Computed redesign of a minibinder against the C-terminal domain of an acetophenone carboxylase-like protein

A tryptophan in a loop is the most distinctive residue of the target site studied here. Its broad aromatic side chain lies near two consecutive prolines and beside a strand that alternates greasy and charged residues. The target is a bacterial acetophenone carboxylase-like C-terminal domain-containing protein, and the sequence used may be one domain of it. The structures, and the judgments of whether each change raised, lowered or preserved binding, were all computed; nothing was measured.

Target sequence: MPDTGNGSTAAQRDVYFGPNKGWASVPVIDRQGLSGEISEGPLIVEEYDSTTVVPPGWNATIDRWSNIILEKVFSS

Starting binder, a 79-residue minibinder: GRVKSVKMKFIANAKRPRIIVRLNGVDEEEAREAIKELLELAKRQRGRRNLEVEVEAEDGDPELARELQELADEILASS

Predicted structure:
Amino acid sequence: MPDTGNGSTAAQRDVYFGPNKGWASVPVIDRQGLSGEISEGPLIVEEYDSTTVVPPGWNATIDRWSNIILEKVFSS
Amino acid sequence: GRVKSVKMKFIANAKRPRIIVRLNGVDEEEAREAIKELLELAKRQRGRRNLEVEVEAEDGDPELARELQELADEILASS
């Protein structure tokens, strides 16, 4: 990750999440941006060979084996 | 009450892109909606064309896991 991090006009991408959630402007980060903290969607994790879209209402983390983990928690 | 969740793990360094789905405490409708939401997005993303999915139920309900596996396979098989 460059030292500016997301300081250069952060990449954003418009994503359609269906009729209920609609369009959102979504920040784009790389895998390093998931540095063990929970990140809330909407969010795009872009890697050299793949893209992972985290919808609104989902959380993203990365485990110690470099797997990206998305979780939706249902509260009542 | 216990926390209810659906967790999807995108496996790094897999020969094929692969997701493991784990269900915790969710009912069938909750699980179906979460799986549809995420997999329909995922299959359209770069690097996810030959995505393989495995559904596991943490609470040990193999019949629900099997039904959700079929749903996931249908979503990924549709073009």

In the starting model, the binder's first strand paired with the target strand spanning Ile68 to Phe74. Binder residues Lys4, Val6, Met8 and Phe10 formed backbone hydrogen bonds with target residues Phe74, Lys72, Leu70 and Ile68. The binder's first helix covered the target's Trp58 and Pro55, using Ala34, Glu37, Leu38 and Leu41. A binder loop, with Gln45, Arg46 and Arg48, reached the target's segment from Glu46 to Val53. Each round below applied one or more replacements to the best design so far.

The first round made the replacement Lys4 to Arg, at the start of the binder's first strand. The variant's predicted engagement with the target likely remained steady, so the starting design was kept. Lys4 had paired with the target's Phe74 through the backbone and rested against its side chain. Arg4 kept both contacts and added a side-chain hydrogen bond to the backbone of the target's Ser75. Both side chains are long and positively charged, which may be why the exchange was tolerated.

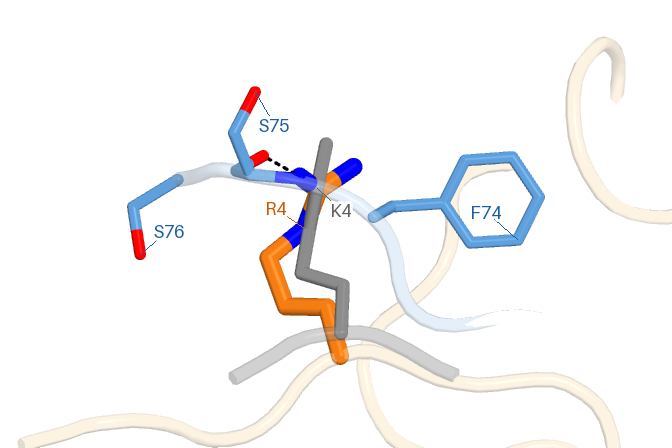
Close-up of Lys4 to Arg near the target's Phe74, Ser75 and Ser76, with the old side chain in gray, the new one in orange and the target's residues in blue. The close-ups each come from a single predicted structure, whose polar contacts are dashed; the description keeps to bonds found in a majority of the models.

The next round modeled Glu37 to Asp, on the binder's first helix, and the replacement appeared to impair predicted binding to the target. The starting design stayed in place. Glu37 had formed salt bridges with the target's Lys21 and Lys72, a hydrogen bond to Trp58 and a packing contact with Pro55. Asp37 held none of these steadily. Aspartate carries the same charge on a shorter side chain, so insufficient reach is a likely reason.

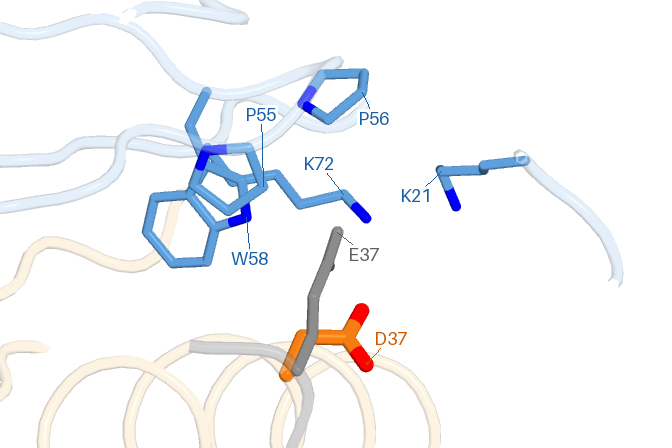
Close-up of Glu37 to Asp, with the target's Lys21, Pro55, Pro56, Trp58 and Lys72.

Three replacements came together in the following round: Val3 to Leu, Met8 to Leu and Arg48 to Leu. The variant was predicted to show weaker binding than the best design so far, and it was set aside. Val3 had made only a slight contact with the target's Val73. Met8 had packed against Trp58 and paired with the backbone of Leu70, while Arg48 had hydrogen-bonded to Thr52. None of the three leucines kept a steady contact, and the binder's Lys4 and Ser5 also lost contacts with Phe74 and Glu71. Leucine cannot replace arginine's polar contact, but the round does not show which replacement did the harm.

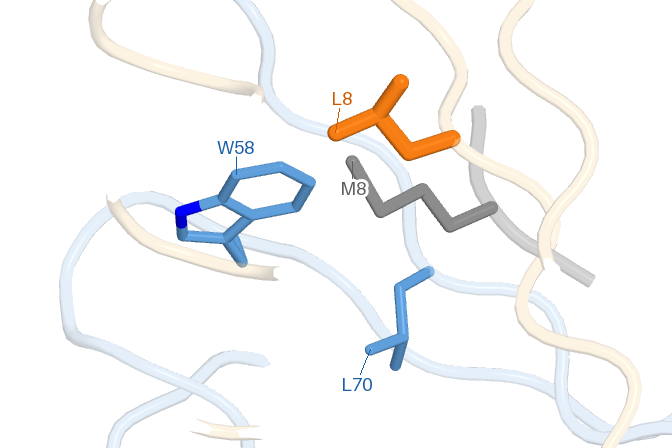
Close-up of Met8 to Leu, with the target's Trp58 and Leu70.

Leu38 to Val was then made on the binder's first helix. The variant showed better predicted binding and became the best design so far. Leu38 had packed against the target's Pro55, Trp58 and Leu70, whereas the smaller Val38 kept only the contact with Trp58. The contact list alone therefore does not explain the gain.

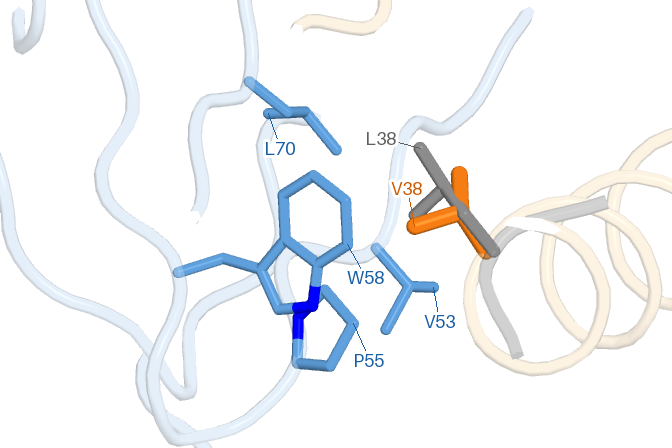
Close-up of Leu38 to Val, with the target's Val53, Pro55, Trp58 and Leu70.

With Val38 in place, another round combined Lys4 to Leu, Lys9 to Asn and Phe10 to Ile, all on the binder's first strand. In terms of predicted binding to the target, the combination presumably made the binder far inferior to the best design so far, which was retained. Lys4 and Phe10 had each paired with the target strand through the backbone. Lys9 had packed against Asn67 and Ile69, and the ring of Phe10 had rested among Thr52, Ile68 and Leu70. The variant was modeled in a different pose, with no steady contact from any of the three new residues. Isoleucine lacks the aromatic ring of phenylalanine, which may have weakened the anchor, but the three effects cannot be separated.

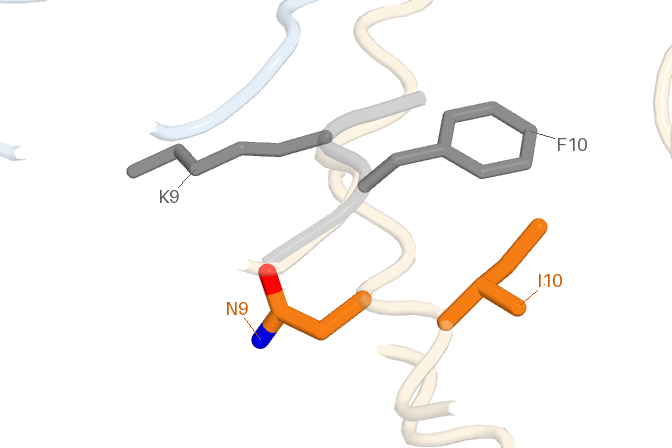
Close-up of Phe10 to Ile and Lys9 to Asn, with the old binder laid onto the new pose and no target residue close enough to be drawn.

Position 37 was tested again with Glu37 to Trp. The binder carrying this replacement was predicted to be a weaker hit than the best design so far and was not carried forward. Trp37 packed against the target's Phe17, Lys21, Pro55 and Pro56, a broader packing contact than Glu37 had made. It gave up the salt bridges with Lys21 and Lys72 and the hydrogen bond to Trp58. The likely reason is that tryptophan has no negative charge to offer the two lysines, and the added packing did not compensate.

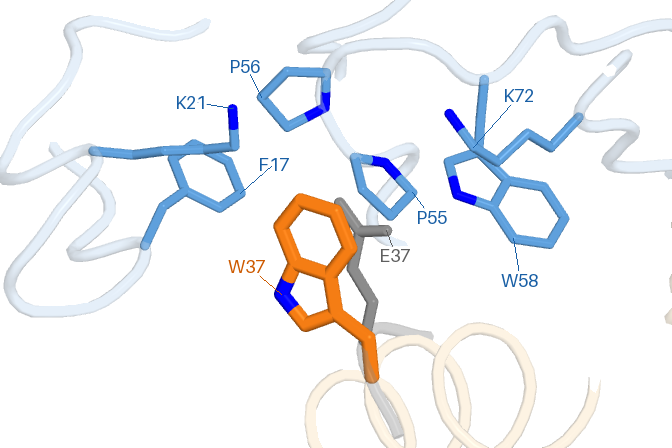
Close-up of Glu37 to Trp, with the target's Phe17, Lys21, Pro55, Pro56, Trp58 and Lys72.

A further round brought together Ser5 to Asp, Lys7 to Glu and Arg46 to Leu. The variant's predicted engagement with the target likely faded by a large margin, and the previous best was kept. In that design, Ser5 packed against the target's Glu71 and Val73, Lys7 packed against Glu71, and Arg46 made only a slight contact with Ser50. The variant gave no reliable pose, so its new contacts cannot be read. Two of the replacements placed negative charge near the target's negatively charged Glu71, and repulsion there is a plausible cause, though no single replacement was isolated.

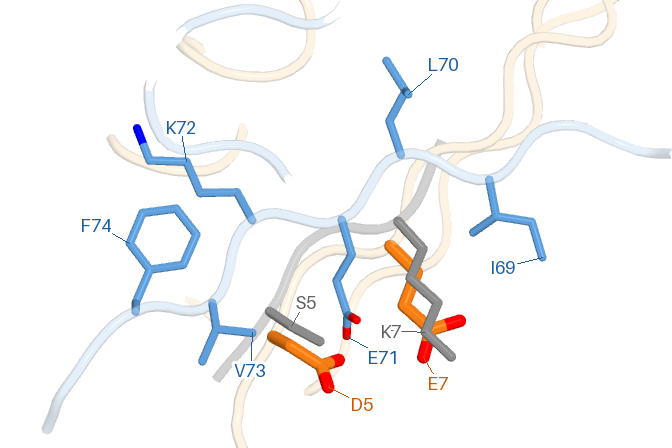
Close-up of Ser5 to Asp and Lys7 to Glu, with the variant laid onto the earlier design's pose and the target's Ile69, Leu70, Glu71, Lys72, Val73 and Phe74.

Val6 to Tyr was modeled alone in the next round, and it appeared to impair predicted binding to the target severely. The replacement was dropped. Val6, on the binder's first strand, had packed against the target's Trp58 and Phe74 and paired with the backbone of Lys72. Tyr6 made no steady contact, and the whole binder took up a different pose. Tyrosine is much larger than valine, so it was probably too bulky for this position.

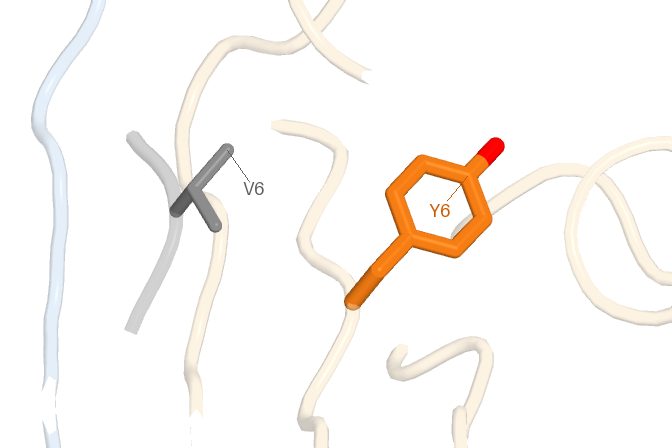
Close-up of Val6 to Tyr, with the old binder laid onto the new pose and no target residue close enough to be drawn.

Lys4 to Pro followed. The variant was predicted to show far weaker binding than the best design so far, and Lys4 was retained. Pro4 still rested against the target's Phe74 but lost the backbone hydrogen bond with it, and the neighboring Ser5 lost its packing on Val73. Proline's ring is poorly suited to strand pairing, which probably accounts for much of the damage.

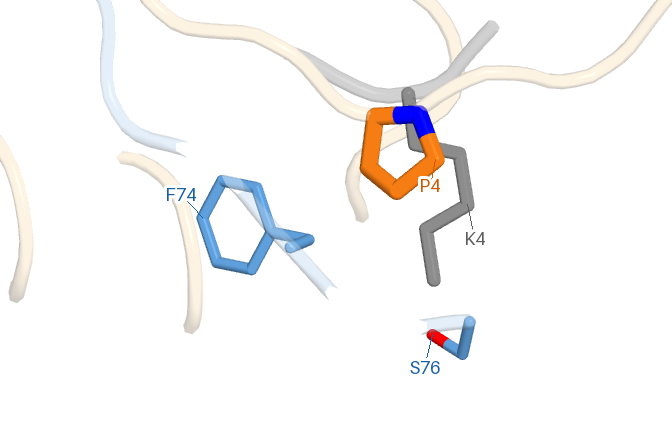
Close-up of Lys4 to Pro, with the target's Phe74 and Ser76.

The next round joined Lys4 to Arg with Glu30 to Tyr and Gln45 to Tyr. The variant showed much poorer predicted binding, and none of its replacements was kept. Lys4 and Glu30 had both packed against the target's Phe74, and Gln45 had packed against Thr51 and Val53. No dependable pose emerged for the variant, so its contacts offer no explanation. The two tyrosines added considerable bulk, but the round cannot say whether either one was responsible.

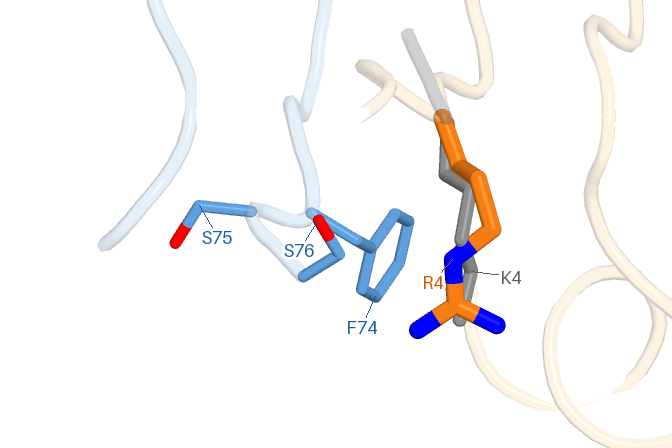
Close-up of Lys4 to Arg in the triple variant, with the target's Phe74, Ser75 and Ser76.

Ala14 to Gly, Gln45 to Phe and Ser79 to Asn were introduced together. In terms of predicted binding to the target, they presumably left the binder on par with the best design so far, which remained unchanged. Positions 14 and 79 had no steady target contact before or after. Phe45 kept the packing of Gln45 on the target's Thr51 and Val53 and added Val15, as might be expected of a larger nonpolar ring. Elsewhere, the binder's Ala12 lost its contacts with Ser66 and Asn67, which may have offset that gain.

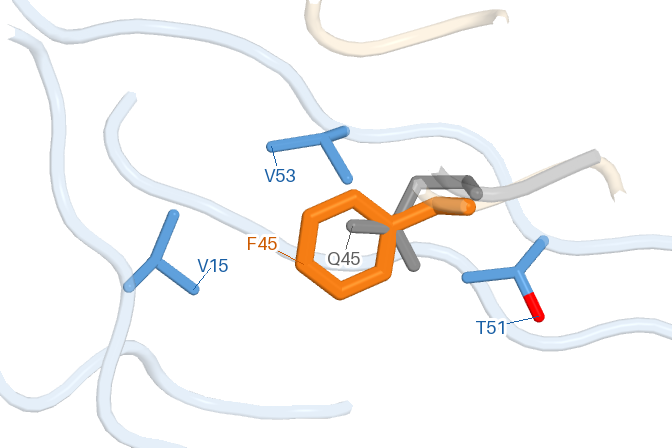
Close-up of Gln45 to Phe, with the target's Val15, Thr51 and Val53.

Another round combined Val6 to Thr, Ala12 to Val and Glu30 to Val. The resulting binder was predicted to be a far weaker hit than the best design so far and was discarded. Val6 had packed against the target's Trp58 and Phe74, Ala12 had packed against Ser66 with a backbone hydrogen bond to Asn67, and Glu30 had packed against Phe74. The variant had no trustworthy pose. Threonine is more polar than valine and may suit the aromatic surroundings of position 6 less well, but the round does not isolate that change.

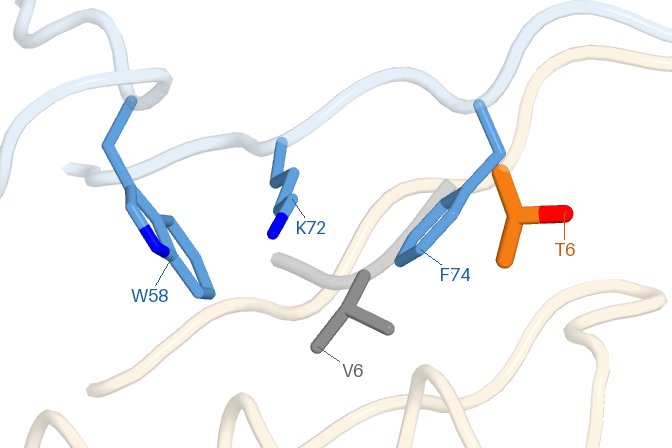
Close-up of Val6 to Thr, with the variant laid onto the earlier design's pose and the target's Trp58, Lys72 and Phe74.

Ser5 to Ala was a single, small replacement on the binder's first strand. The variant's predicted engagement with the target likely faded by a large margin, and Ser5 was kept. Ser5 had packed against the target's Glu71 and Val73, while Ala5 made only marginal contact with the stretch from Glu71 to Phe74. The binder's Ala12 also lost its contacts with Ser66 and Asn67. Alanine lacks serine's polar hydroxyl group, which may matter beside a charged glutamate, although so large a drop is not fully explained by these contacts.

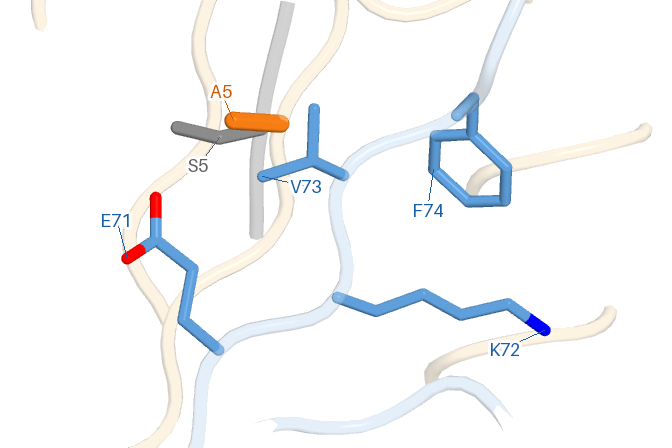
Close-up of Ser5 to Ala, with the target's Glu71, Lys72, Val73 and Phe74.

What was modeled next was the set Val6 to Ala, Lys7 to Leu and Glu30 to Gln, and it appeared to impair predicted binding to the target severely. The earlier design was retained. Ala6 and Leu7 made no steady contact, whereas Gln30 still packed against the target's Phe74. The pose shifted: the binder's Arg16 gained salt bridges with Glu47 and Asp49, but Lys4 lost its contacts with Phe74 and Ser5 its packing on Glu71. Alanine offers less nonpolar surface than valine, a possible contributor that this combination cannot confirm.

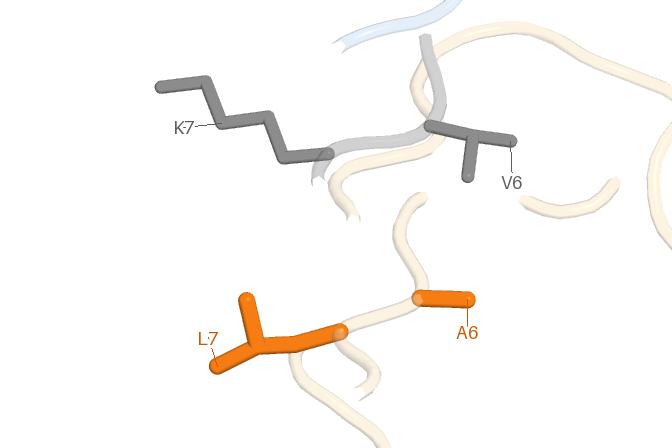
Close-up of Val6 to Ala and Lys7 to Leu, with the old binder laid onto the new pose and no target residue close enough to be drawn.

Ala34 to Asp was made where the binder's first helix meets the target's Trp58. The variant was predicted to show far weaker binding than the best design so far, so Ala34 stayed. The small alanine had packed directly against Trp58. No credible pose was obtained with Asp34. Placing a larger, charged side chain against an aromatic surface is a likely reason for the loss.

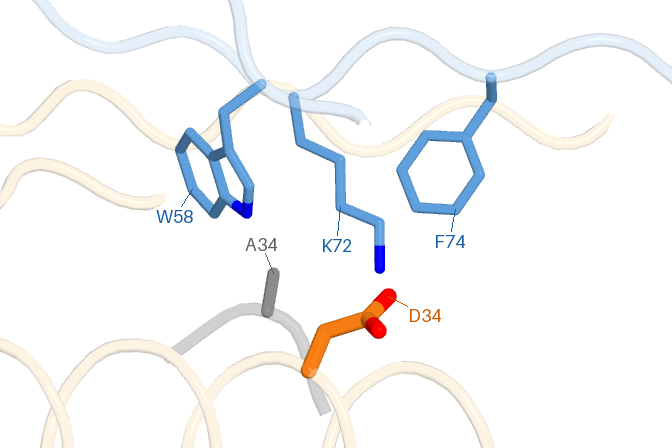
Close-up of Ala34 to Asp, with the target's Trp58, Lys72 and Phe74.

Lys4 to Arg was made once more, this time in the design carrying Val38. The variant showed better predicted binding and became the best design so far. Arg4 preserved the backbone pairing and packing with the target's Phe74, packed against Ser76 as well, and formed a side-chain hydrogen bond to the backbone of Ser75. These additional contacts probably helped. The same replacement had been neutral in the starting design, so its value may depend on the rest of the binder.

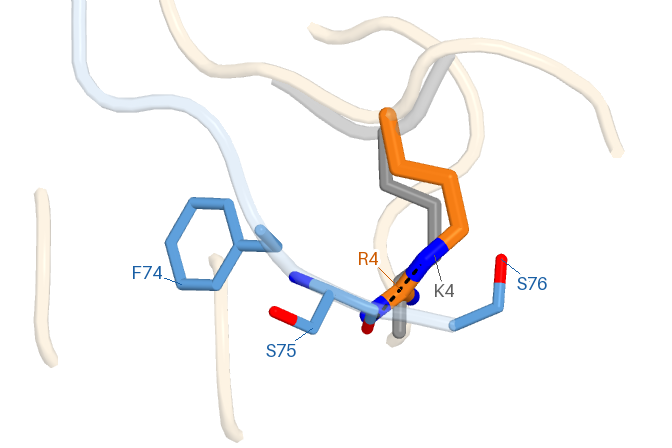
Close-up of Lys4 to Arg in the design with Val38, with the target's Phe74, Ser75 and Ser76.

Gln45 to Phe was then tested by itself. In terms of predicted binding to the target, it presumably made the binder on par with the best design so far, and Gln45 was kept. Phe45 held on to the target's Thr51 and Val53 and added packing on Arg13 and Val15. The binder's Lys7, however, lost its packing on Ile69. The larger ring gained surface contact, but apparently not enough to change the overall prediction.

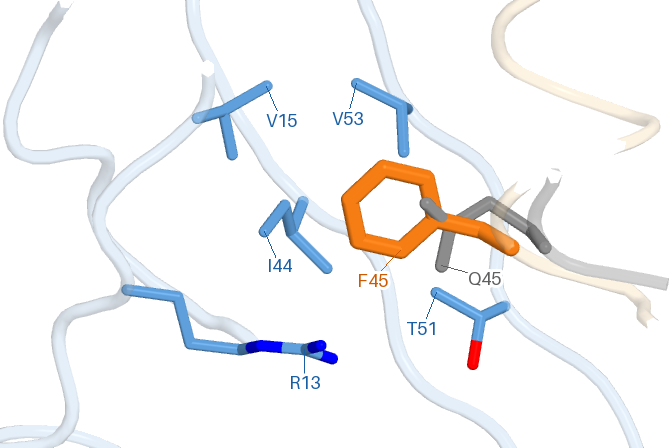
Close-up of Gln45 to Phe, with the target's Arg13, Val15, Ile44, Thr51 and Val53.

Val3 to Arg, Leu23 to Val and Asp27 to Thr were made together. The binder carrying them was predicted to be a stronger hit than the best design so far, and all three were carried forward. Val3 had made no steady contact, whereas Arg3 formed a salt bridge with the target's Glu71 and packed against Val73. Positions 23 and 27 made no steady contact before or after. The binder's Arg46 regained a salt bridge with Glu46 and hydrogen bonds to the backbone of Glu47 and Tyr48, while Arg44 lost one to the backbone of Tyr16. The opposite charges of Arg3 and Glu71 offer a likely reason for the gain, but the round does not separate the three replacements.

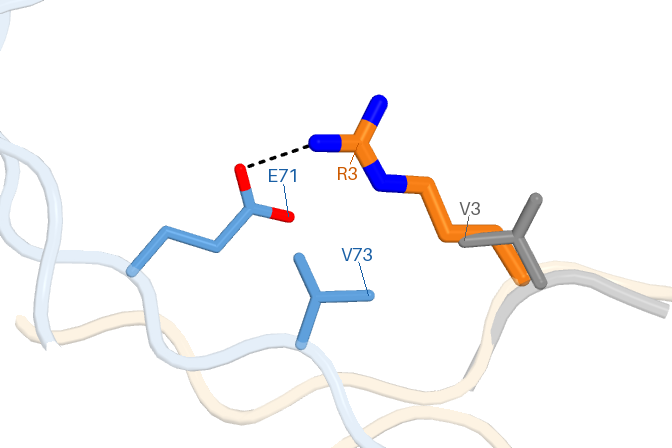
Close-up of Val3 to Arg, with the target's Glu71 and Val73.

That variant was the overall best. It differed from the starting binder by Val3 to Arg, Lys4 to Arg, Leu23 to Val, Asp27 to Thr and Leu38 to Val, and it was predicted to bind far better than the start. Its interface was modeled with confidence, though whether it binds in reality is unknown.

Final binder: GRRRSVKMKFIANAKRPRIIVRVNGVTEEEAREAIKEVLELAKRQRGRRNLEVEVEAEDGDPELARELQELADEILASS

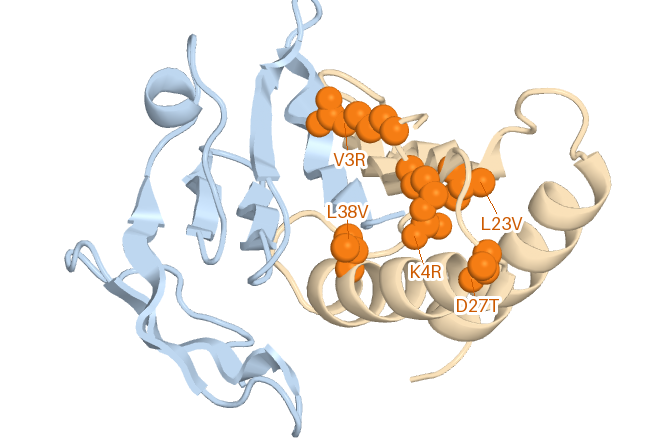
The whole final complex, with the target in pale blue, the binder in pale orange and the side chains that differ from the start as orange spheres.

Taken together, the predictions favor a binder that pairs its first strand with the target's Ile68 to Phe74 strand and lays its first helix over Trp58 and Pro55. At binder position 4, they favor a long, positively charged residue: arginine was neutral in one background and helpful in another, while proline was strongly disfavored. Position 5 favors serine, since even alanine was predicted to cost a great deal. Position 6 favors valine, a compact nonpolar residue that packs against the target's Trp58 and Phe74. Tyrosine alone was strongly disfavored there, and threonine and alanine appeared only in combinations that failed in the predictions.

On the binder's helix, position 34 favors a small, uncharged alanine against Trp58, and position 38 favors valine over leucine. Position 37 favors glutamate, whose charge and length together suit the target's Lys21 and Lys72; aspartate kept the charge but probably lacked the reach, and tryptophan gained packing but lost the charge.

Other lessons are less certain because the replacements came in groups. Arginine at position 3 is a promising partner for the target's Glu71, and the predicted loss when positions 5 and 7 both became acidic cautions against adding negative charge near that residue. Keeping Met8, Phe10, Arg46 and Arg48 also appears prudent, since the groups that replaced them were predicted to bind less well. Position 45 tolerates glutamine or phenylalanine with little predicted difference. Overall, the predictions favor preserving the strand pairing, matching the target's charges with opposite ones, and avoiding bulk or charge where the binder meets Trp58 closely.